# Reading a minibinder's interface with thioredoxin

The surface our binder covers is made mostly of loops, with an exposed tryptophan, an arginine, several small nonpolar side chains and some backbone available for hydrogen bonding. It belongs to thioredoxin from Salinarchaeum, and the minibinder has 92 residues.

Target sequence: MSVTLKDFYADWCGPCKTQDPILDELSEDWGDRFAVEKVNVDEEQEIANEYQVRSLPTLIVENEDGVVERFVGVTQREDLEDALEQAGA

Starting binder: DEFSEEELEEAWKEALEVLEEVLEDYEEEYGGDVYVSSEELVEQVAERLKKKGVKLSPKVKKYLVYRLNKEFAGKSKNYIDPSFALRKLRSR

In silico complex, binder last:
């Protein structure tokens, strides 16, 4: 199962910067079990609209079957890990 | 429906009290860890007004989005920091 975590952010978004180290540590520990796709909402407005992103940061865990879970605001590692496992990572 | 400038300003003033409630909920839930689009804030304001028997037309909602962006957005353009907006409302 191909698993992706989309991180919707903007350069001016302080909470998004708080989220970054959490994702970095998760990616380091989990390796190739999932991929992080960073989406800058100022540069990728069509993608943000497609996923109906209305808050930042928004984290979306998805697999080949679609969206598995969506998180709004700074999200802790434990919740992300649960969603990644649910997605088949 | 068409709205006069006075009707739109009255809608904005009525929305401000409900907006404060919405922003307080964001502060309590996220503690400053989120930005929210002005469109989403207006939808939440509209939902609370609907529960009080007030229905906002699409034209009024669009005006409220414009005012939120004008009053509270900066470099974000159409995203609002709820903590900043709440402090600004309370300092008026």
């Amino acid at each position: 199962m191909s698993v992706t975590l989309k991180d919707f952010y903007a350069d001016w978004c302080g909470p998004c910067k708080t989220q970054d180290p959490i994702l970095d540590e998760l990616s380091e520990d989990w390796g190739d079990r999932f991929a992080v796709e960073k989406v800058n909402v100022d540069e990728e407005q069509e993608i943000a609209n497609e996923y109906q992103v209305r808050s930042l940061p928004t984290l979306i865990v998805e697999n080949e079957d679609g969206v598995v879970e969506r998180f709004v605001g700074v999200t802790q590692r434990e919740d992300l890990e649960d969603a990644l496992e649910q997605a088949g990572a | 429906d068409e709205f006069s400038e006075e009707e739109l300003e009255e809608a904005w003033k009525e929305a401000l009290e409900v907006l404060e409630e919405v922003l307080e909920d964001y502060e309590e839930e996220y503690g400053g860890d989120v930005y929210v689009s002005s469109e989403e804030l207006v939808e939440q304001v509209a939902e609370r007004l609907k529960k009080k028997g007030v229905k906002l037309s699409p034209k009024v909602k669009k005006y409220l989005v414009y005012r939120l962006n004008k009053e509270f957005a900066g470099k974000s353009k159409n995203y609002i920091d709820p903590s900043f907006a709440l402090r600004k409302l309370r300092s008026r």

The site has three parts: the target's Trp12, Cys13 and Pro15; its loop from Arg54 to Pro57; and its stretch from Val72 to Val74. The binder lays its loop residues 33 to 37 across them, flanked by Tyr30, Glu40, Ser76 and Tyr79.

Every structure and outcome we will see is computed, and none is measured. We compare each candidate with the reference, the best design so far, beginning with the starting binder.

## 1. E40D

Our predicted annotation for E40D is affinity-neutral. Glu40, in the binder's second helix, forms a salt bridge with the target's Arg54. Aspartate, one carbon shorter, still touches the arginine but loses the bridge, apparently at little cost. We keep the reference.

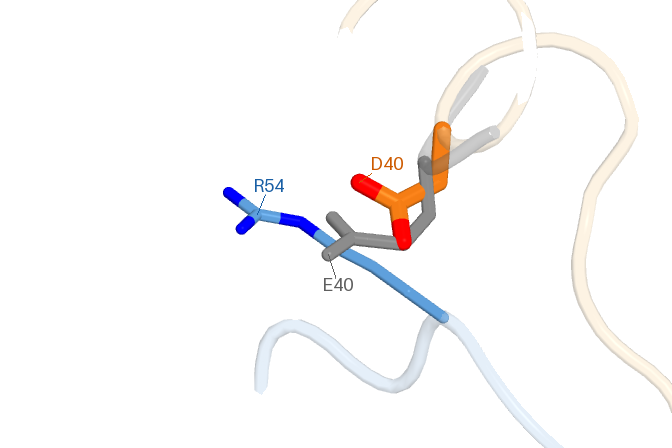
E40D beside Arg54, with the old side chain gray, the new one orange and target residues blue. In every panel, a dashed line is a polar contact in that particular model; only those that persist from model to model count as bonds in the text.

## 2. Y79R

Modelling Y79R suggests far poorer binding to the target. The binder's Tyr79 sits in a loop and rests against the target's Trp12, Ser55 and Leu56. With arginine there, the model cannot place the binder reliably. A flexible, charged side chain is probably a poor substitute for a ring between tryptophan and leucine.

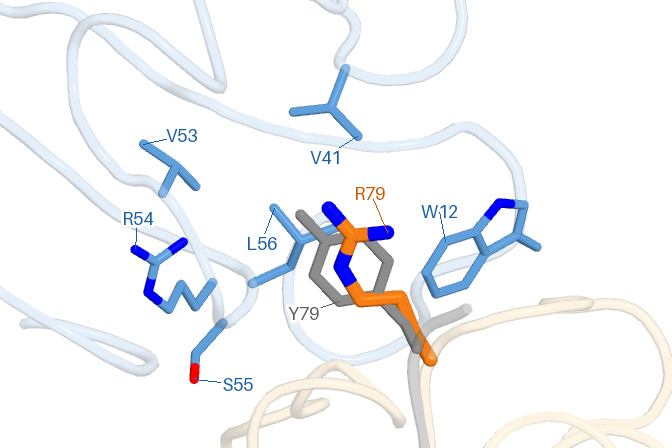
Y79R among the target's Trp12, Ser55, Leu56 and their neighbours.

## 3. S37W

Taken alone, the S37W variant is predicted to bind about as tightly as the reference. The binder's Ser37 lies against the target's Arg54, their backbones joined by a hydrogen bond. Tryptophan preserves both contacts, as we might expect where the main chain does the work. Serine stays.

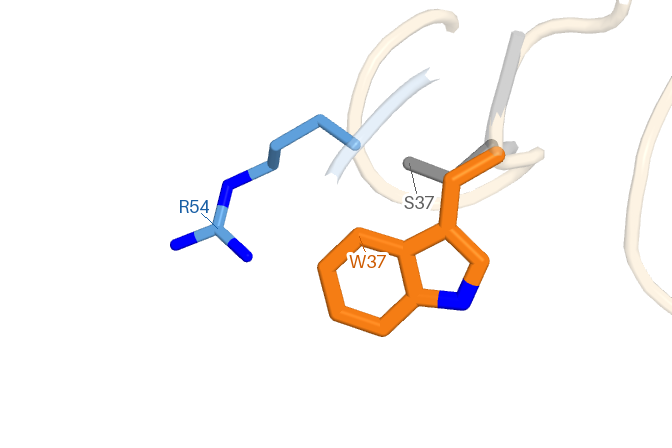
S37W next to the target's Arg54.

## 4. Y35H+K75Y+S76A

With Y35H+K75Y+S76A, predicted binding suffers badly. The binder's Tyr35 covers the target's Trp12, Cys13 and Pro15 and makes a backbone hydrogen bond to Leu56. Histidine retains all but the Cys13 contact. Tyr75 loses the lysine's faint touch on Trp12, while Ala76 meets that ring as serine did. Polar histidine may suit this nonpolar patch poorly, but we cannot separate the three mutations.

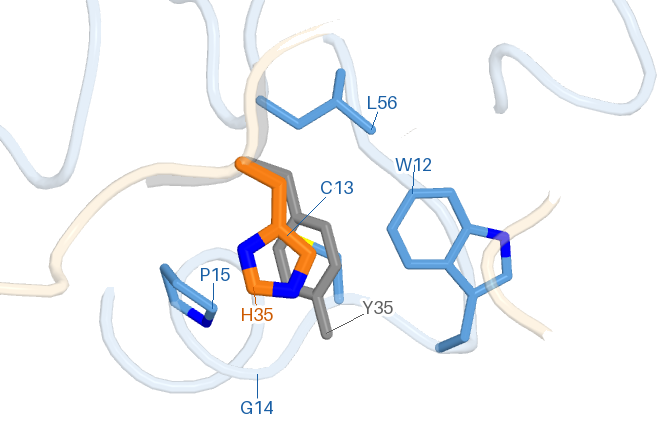
Y35H with the target's Trp12, Cys13, Pro15 and Leu56.

## 5. V34E

Were the binder to take on V34E, the predicted result would be a large loss of binding. Its Val34 sits against the target's Gly73, and glutamate leaves no dependable docked structure. Glycine has no side chain, so valine can approach the backbone closely. A carboxylate there would probably shed water without finding a compensating charge.

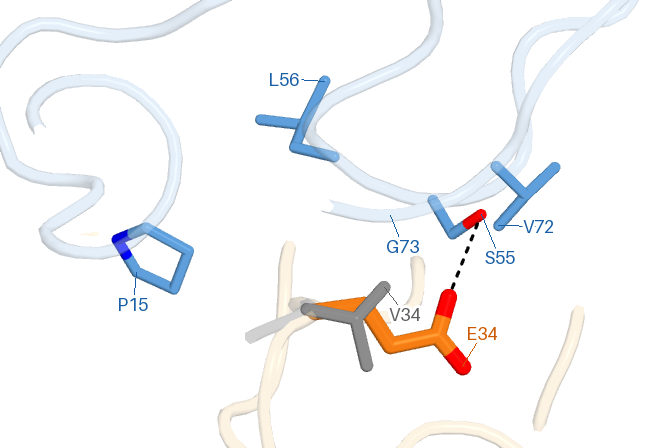
V34E near the target's Gly73, Val72 and Leu56.

## 6. V34A+K75W+Y79R

Following V34A+K75W+Y79R, the target is expected to be bound far worse than by the reference. Alanine shortens the side chain facing the target's Gly73, tryptophan adds bulk near Trp12, and arginine replaces the ring at 79. The binder's placement becomes uncertain. Y79R was very damaging alone, so we learn little about its companions.

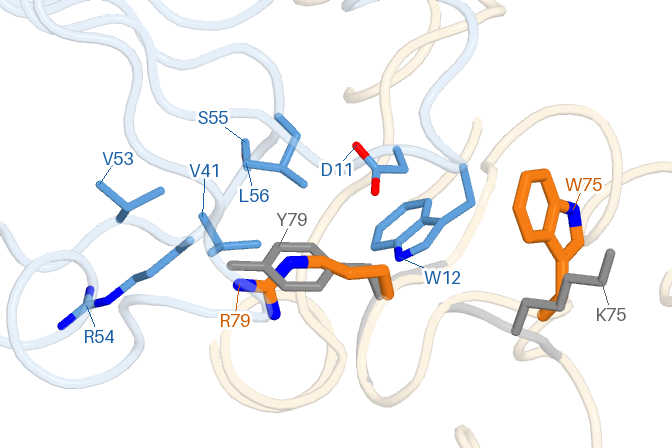
Y79R and K75W laid onto the earlier design's pose, near the target's Trp12, Ser55 and Leu56.

## 7. E40T

For E40T, the computed annotation is affinity-neutral. Short, uncharged threonine gives up the salt bridge and only grazes the target's Arg54. As with aspartate, the bridge seems dispensable, perhaps because water competes well for both charges. The reference retains Glu40.

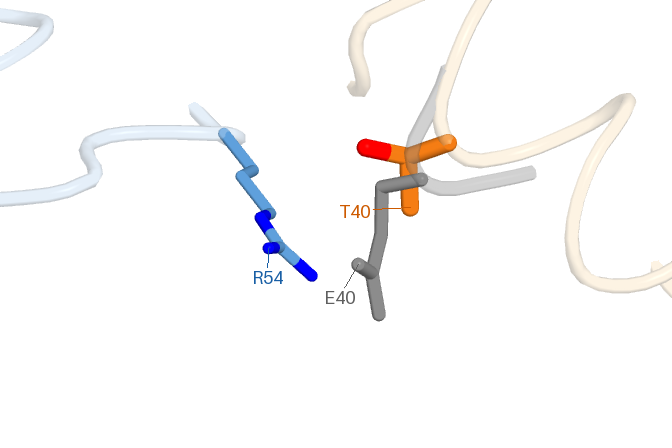
E40T alongside the target's Arg54.

## 8. K75D+S76N+Y79A

Evaluating K75D+S76N+Y79A suggests much poorer binding in the model. The binder's Asp75 makes no lasting contact, and Asn76 still meets the target's Trp12. Ala79 also touches Trp12 but no longer reaches Ser55 or Leu56. The missing ring is our likeliest explanation, although this candidate does not isolate it.

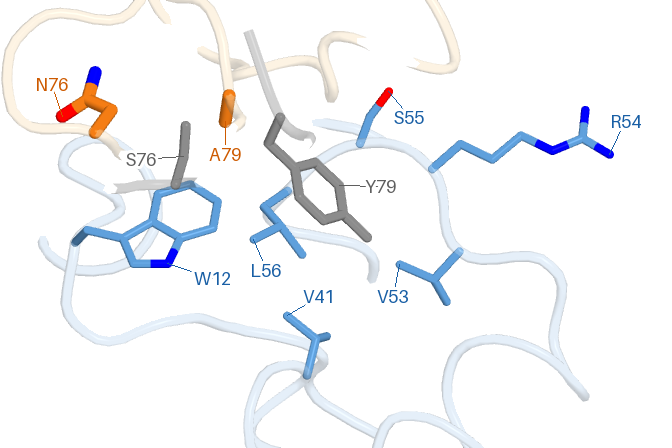
Y79A and S76N near the target's Trp12, Ser55 and Leu56.

## 9. Y30H+V34A+Y79A

The Y30H+V34A+Y79A variant is predicted to bind far less tightly than the reference. Tyr30, in the binder's first helix, normally leans on the target's Val72. Histidine makes that position more polar, while the alanines remove bulk facing Gly73 and Trp12. No trustworthy pose emerges, and any of the three mutations could contribute.

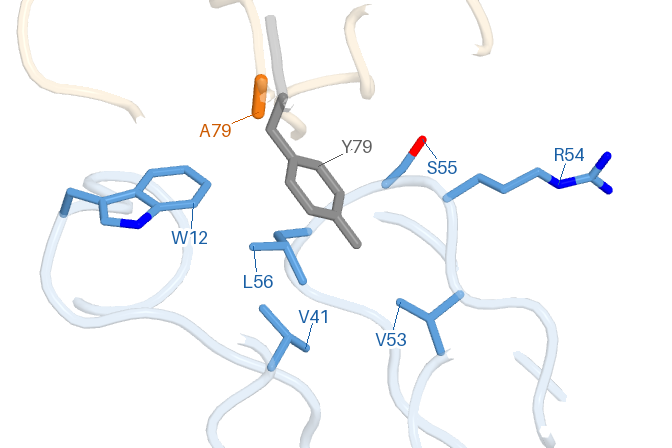
Y79A facing the target's Trp12, Ser55 and Leu56.

## 10. S37E

As for S37E, predicted binding is essentially unaffected. Glutamate keeps the backbone hydrogen bond and the packing with the target's Arg54, but forms no salt bridge here. Position 37 has now accepted small, bulky and charged side chains. The reference stands.

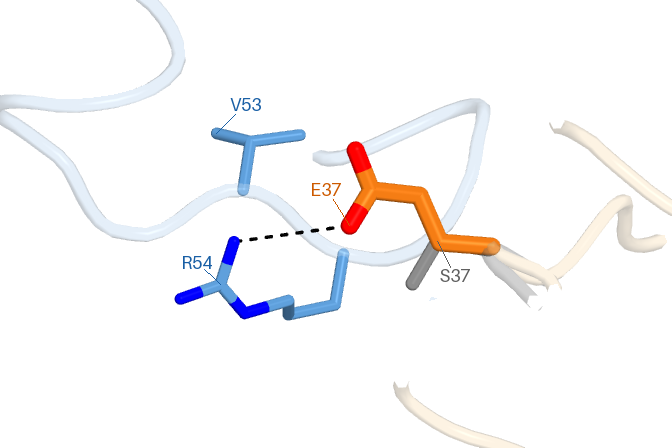
S37E beside the target's Val53 and Arg54.

## 11. Y79F

Were the binder to take on Y79F, we would expect an improvement in binding. Phenylalanine touches the same target residues as tyrosine, Trp12, Ser55 and Leu56, so the contacts alone do not explain the gain. Plausibly the ring is what matters, and the hydroxyl was costly to bury. This candidate becomes the reference.

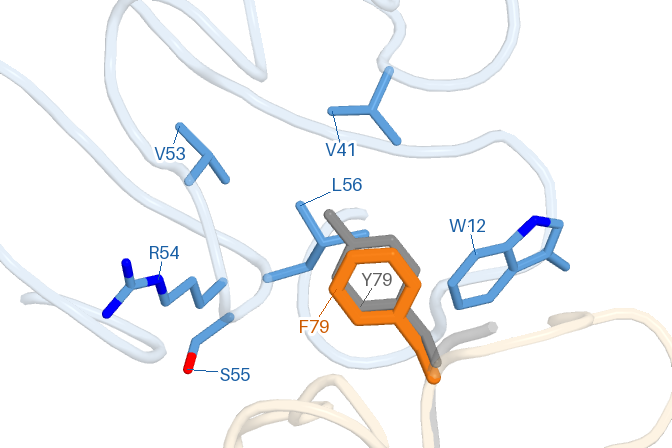
Y79F against the target's Trp12, Ser55 and Leu56.

## 12. E2N+D33N+Y35V

Following E2N+D33N+Y35V, the target is predicted to be bound better than by the reference. The binder's residue 2 stays off the interface. Asn33 drops a negative charge while preserving the aspartate's packing and backbone hydrogen bond with the target's Val74.

Val35 lets go of Cys13, keeps Trp12 and Pro15, and now nestles against Leu56 as well as bonding to its backbone. The binder's Ser37 also gains another hydrogen bond to the backbone of Arg54. Branched valine favors an extended chain and may seat this loop better, but the credit belongs to the group. All three mutations join Phe79 in the new reference.

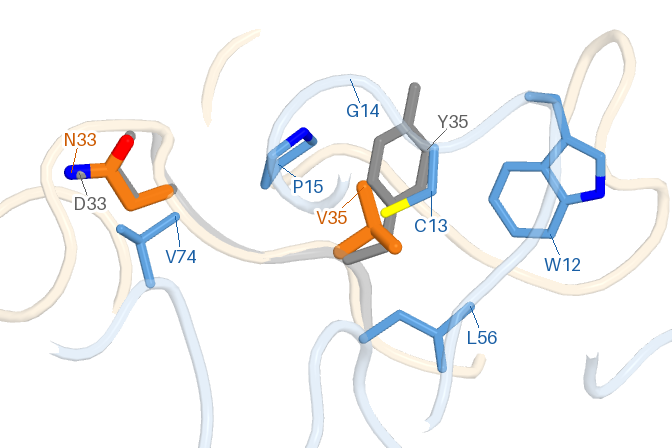
Y35V and D33N with the target's Trp12, Pro15, Leu56 and Val74.

## 13. E39F

We annotate E39F as affinity-neutral in the prediction. Position 39, in the binder's second helix, has no persistent target contact as either residue. Ser37 loses its extra hydrogen bond to the target's Arg54, suggesting that this bond is not essential. The mutation is left behind.

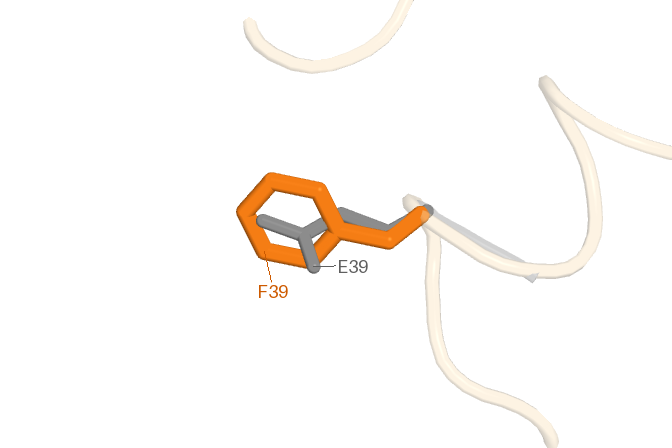
E39F, with no target residue close enough to draw.

## 14. E27V+E39F+K70R

Modelling E27V+E39F+K70R suggests roughly unchanged binding. These positions lie in the binder's first, second and third helices, and none engages the target steadily before or after. The binder's Tyr30 loses a contact that the reference makes with the target's Gly73, at no evident cost. We adopt none of them.

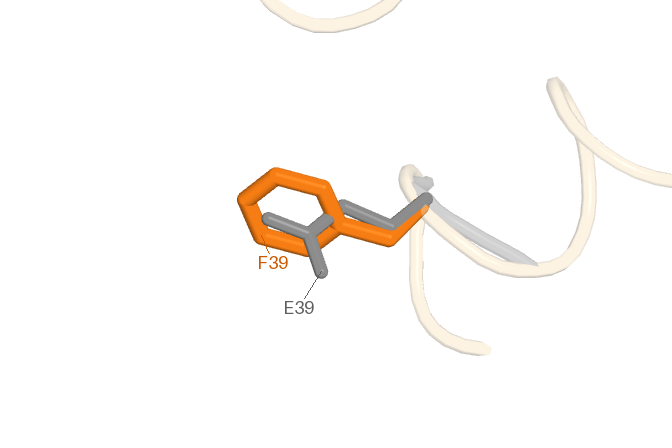
E39F in this candidate, with no target residue near enough to show.

## 15. G32A+V34P+E40M

The G32A+V34P+E40M variant may well bind far less tightly than the reference, according to the prediction. The model finds no convincing arrangement of the complex. The binder's Gly32 only brushed the target's Pro15, but alanine restricts its flexibility. Proline constrains the backbone opposite Gly73, and methionine removes the charge facing Arg54. Since position 40 tolerated other changes, we suspect the two loop mutations.

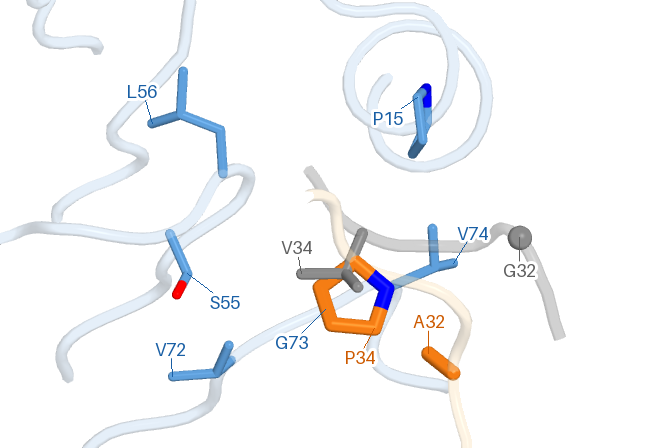
V34P and G32A near the target's Pro15, Gly73 and Val74.

## 16. V34L+S37E+S76R

On the matter of V34L+S37E+S76R, predicted binding suffers. Where valine sat firmly on the target's Gly73, leucine skims Pro15, Ser55, Leu56, Pro57, Val72 and Gly73. Glu37 trades the extra hydrogen bond for a salt bridge with Arg54, and Arg76 still meets Trp12.

Elsewhere, the binder's Tyr30 loses Gly73, Val35 loses Pro15, and Phe79 loses Ser55. Perhaps the larger leucine props the interface open, though it is not tested alone. We keep the reference.

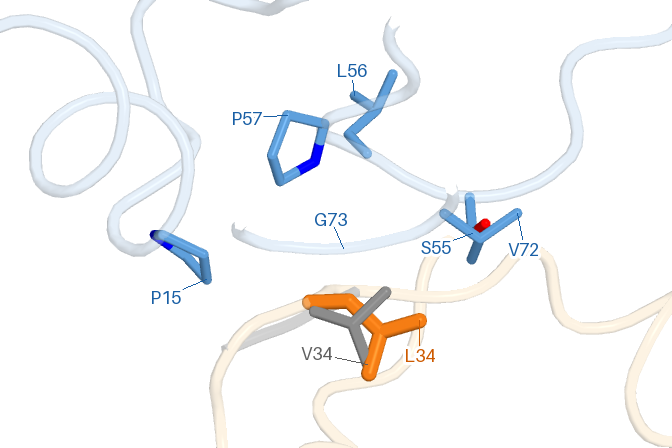
V34L among the target's Pro15, Leu56, Pro57, Val72 and Gly73.

## What this target asks of a binder

The best design is candidate 12, carrying E2N+D33N+Y35V+Y79F. Its interface is modelled with confidence, and it is predicted to bind better than the starting binder.

Final binder: DNFSEEELEEAWKEALEVLEEVLEDYEEEYGGNVVVSSEELVEQVAERLKKKGVKLSPKVKKYLVYRLNKEFAGKSKNFIDPSFALRKLRSR

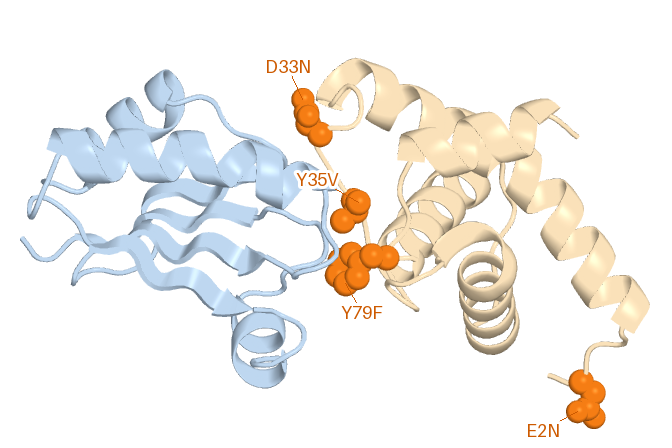
The final complex, with the target pale blue, the binder pale orange and side chains that differ from the start as orange spheres.

The predictions favor a binder loop that pairs its backbone with the target's: position 33 with Val74, 35 with Leu56, and 37 with Arg54. Around it, they favor compact valine at 34 against Gly73 and a nonpolar aromatic ring at 79 against Trp12, Ser55 and Leu56. Valine at 35 and asparagine at 33 are supported as part of a group. Tyr30 and Ser76 complete the interface, although neither is tested alone.

The side chains at 37 and 40, facing Arg54, are more forgiving, and mutations away from the interface bring no gain by themselves. The clearest things to avoid are glutamate at 34 and arginine at 79. On the weaker evidence of combined mutations, the predictions also discourage shrinking either position, enlarging 34, putting histidine at 35, or stiffening the loop that pairs with the target.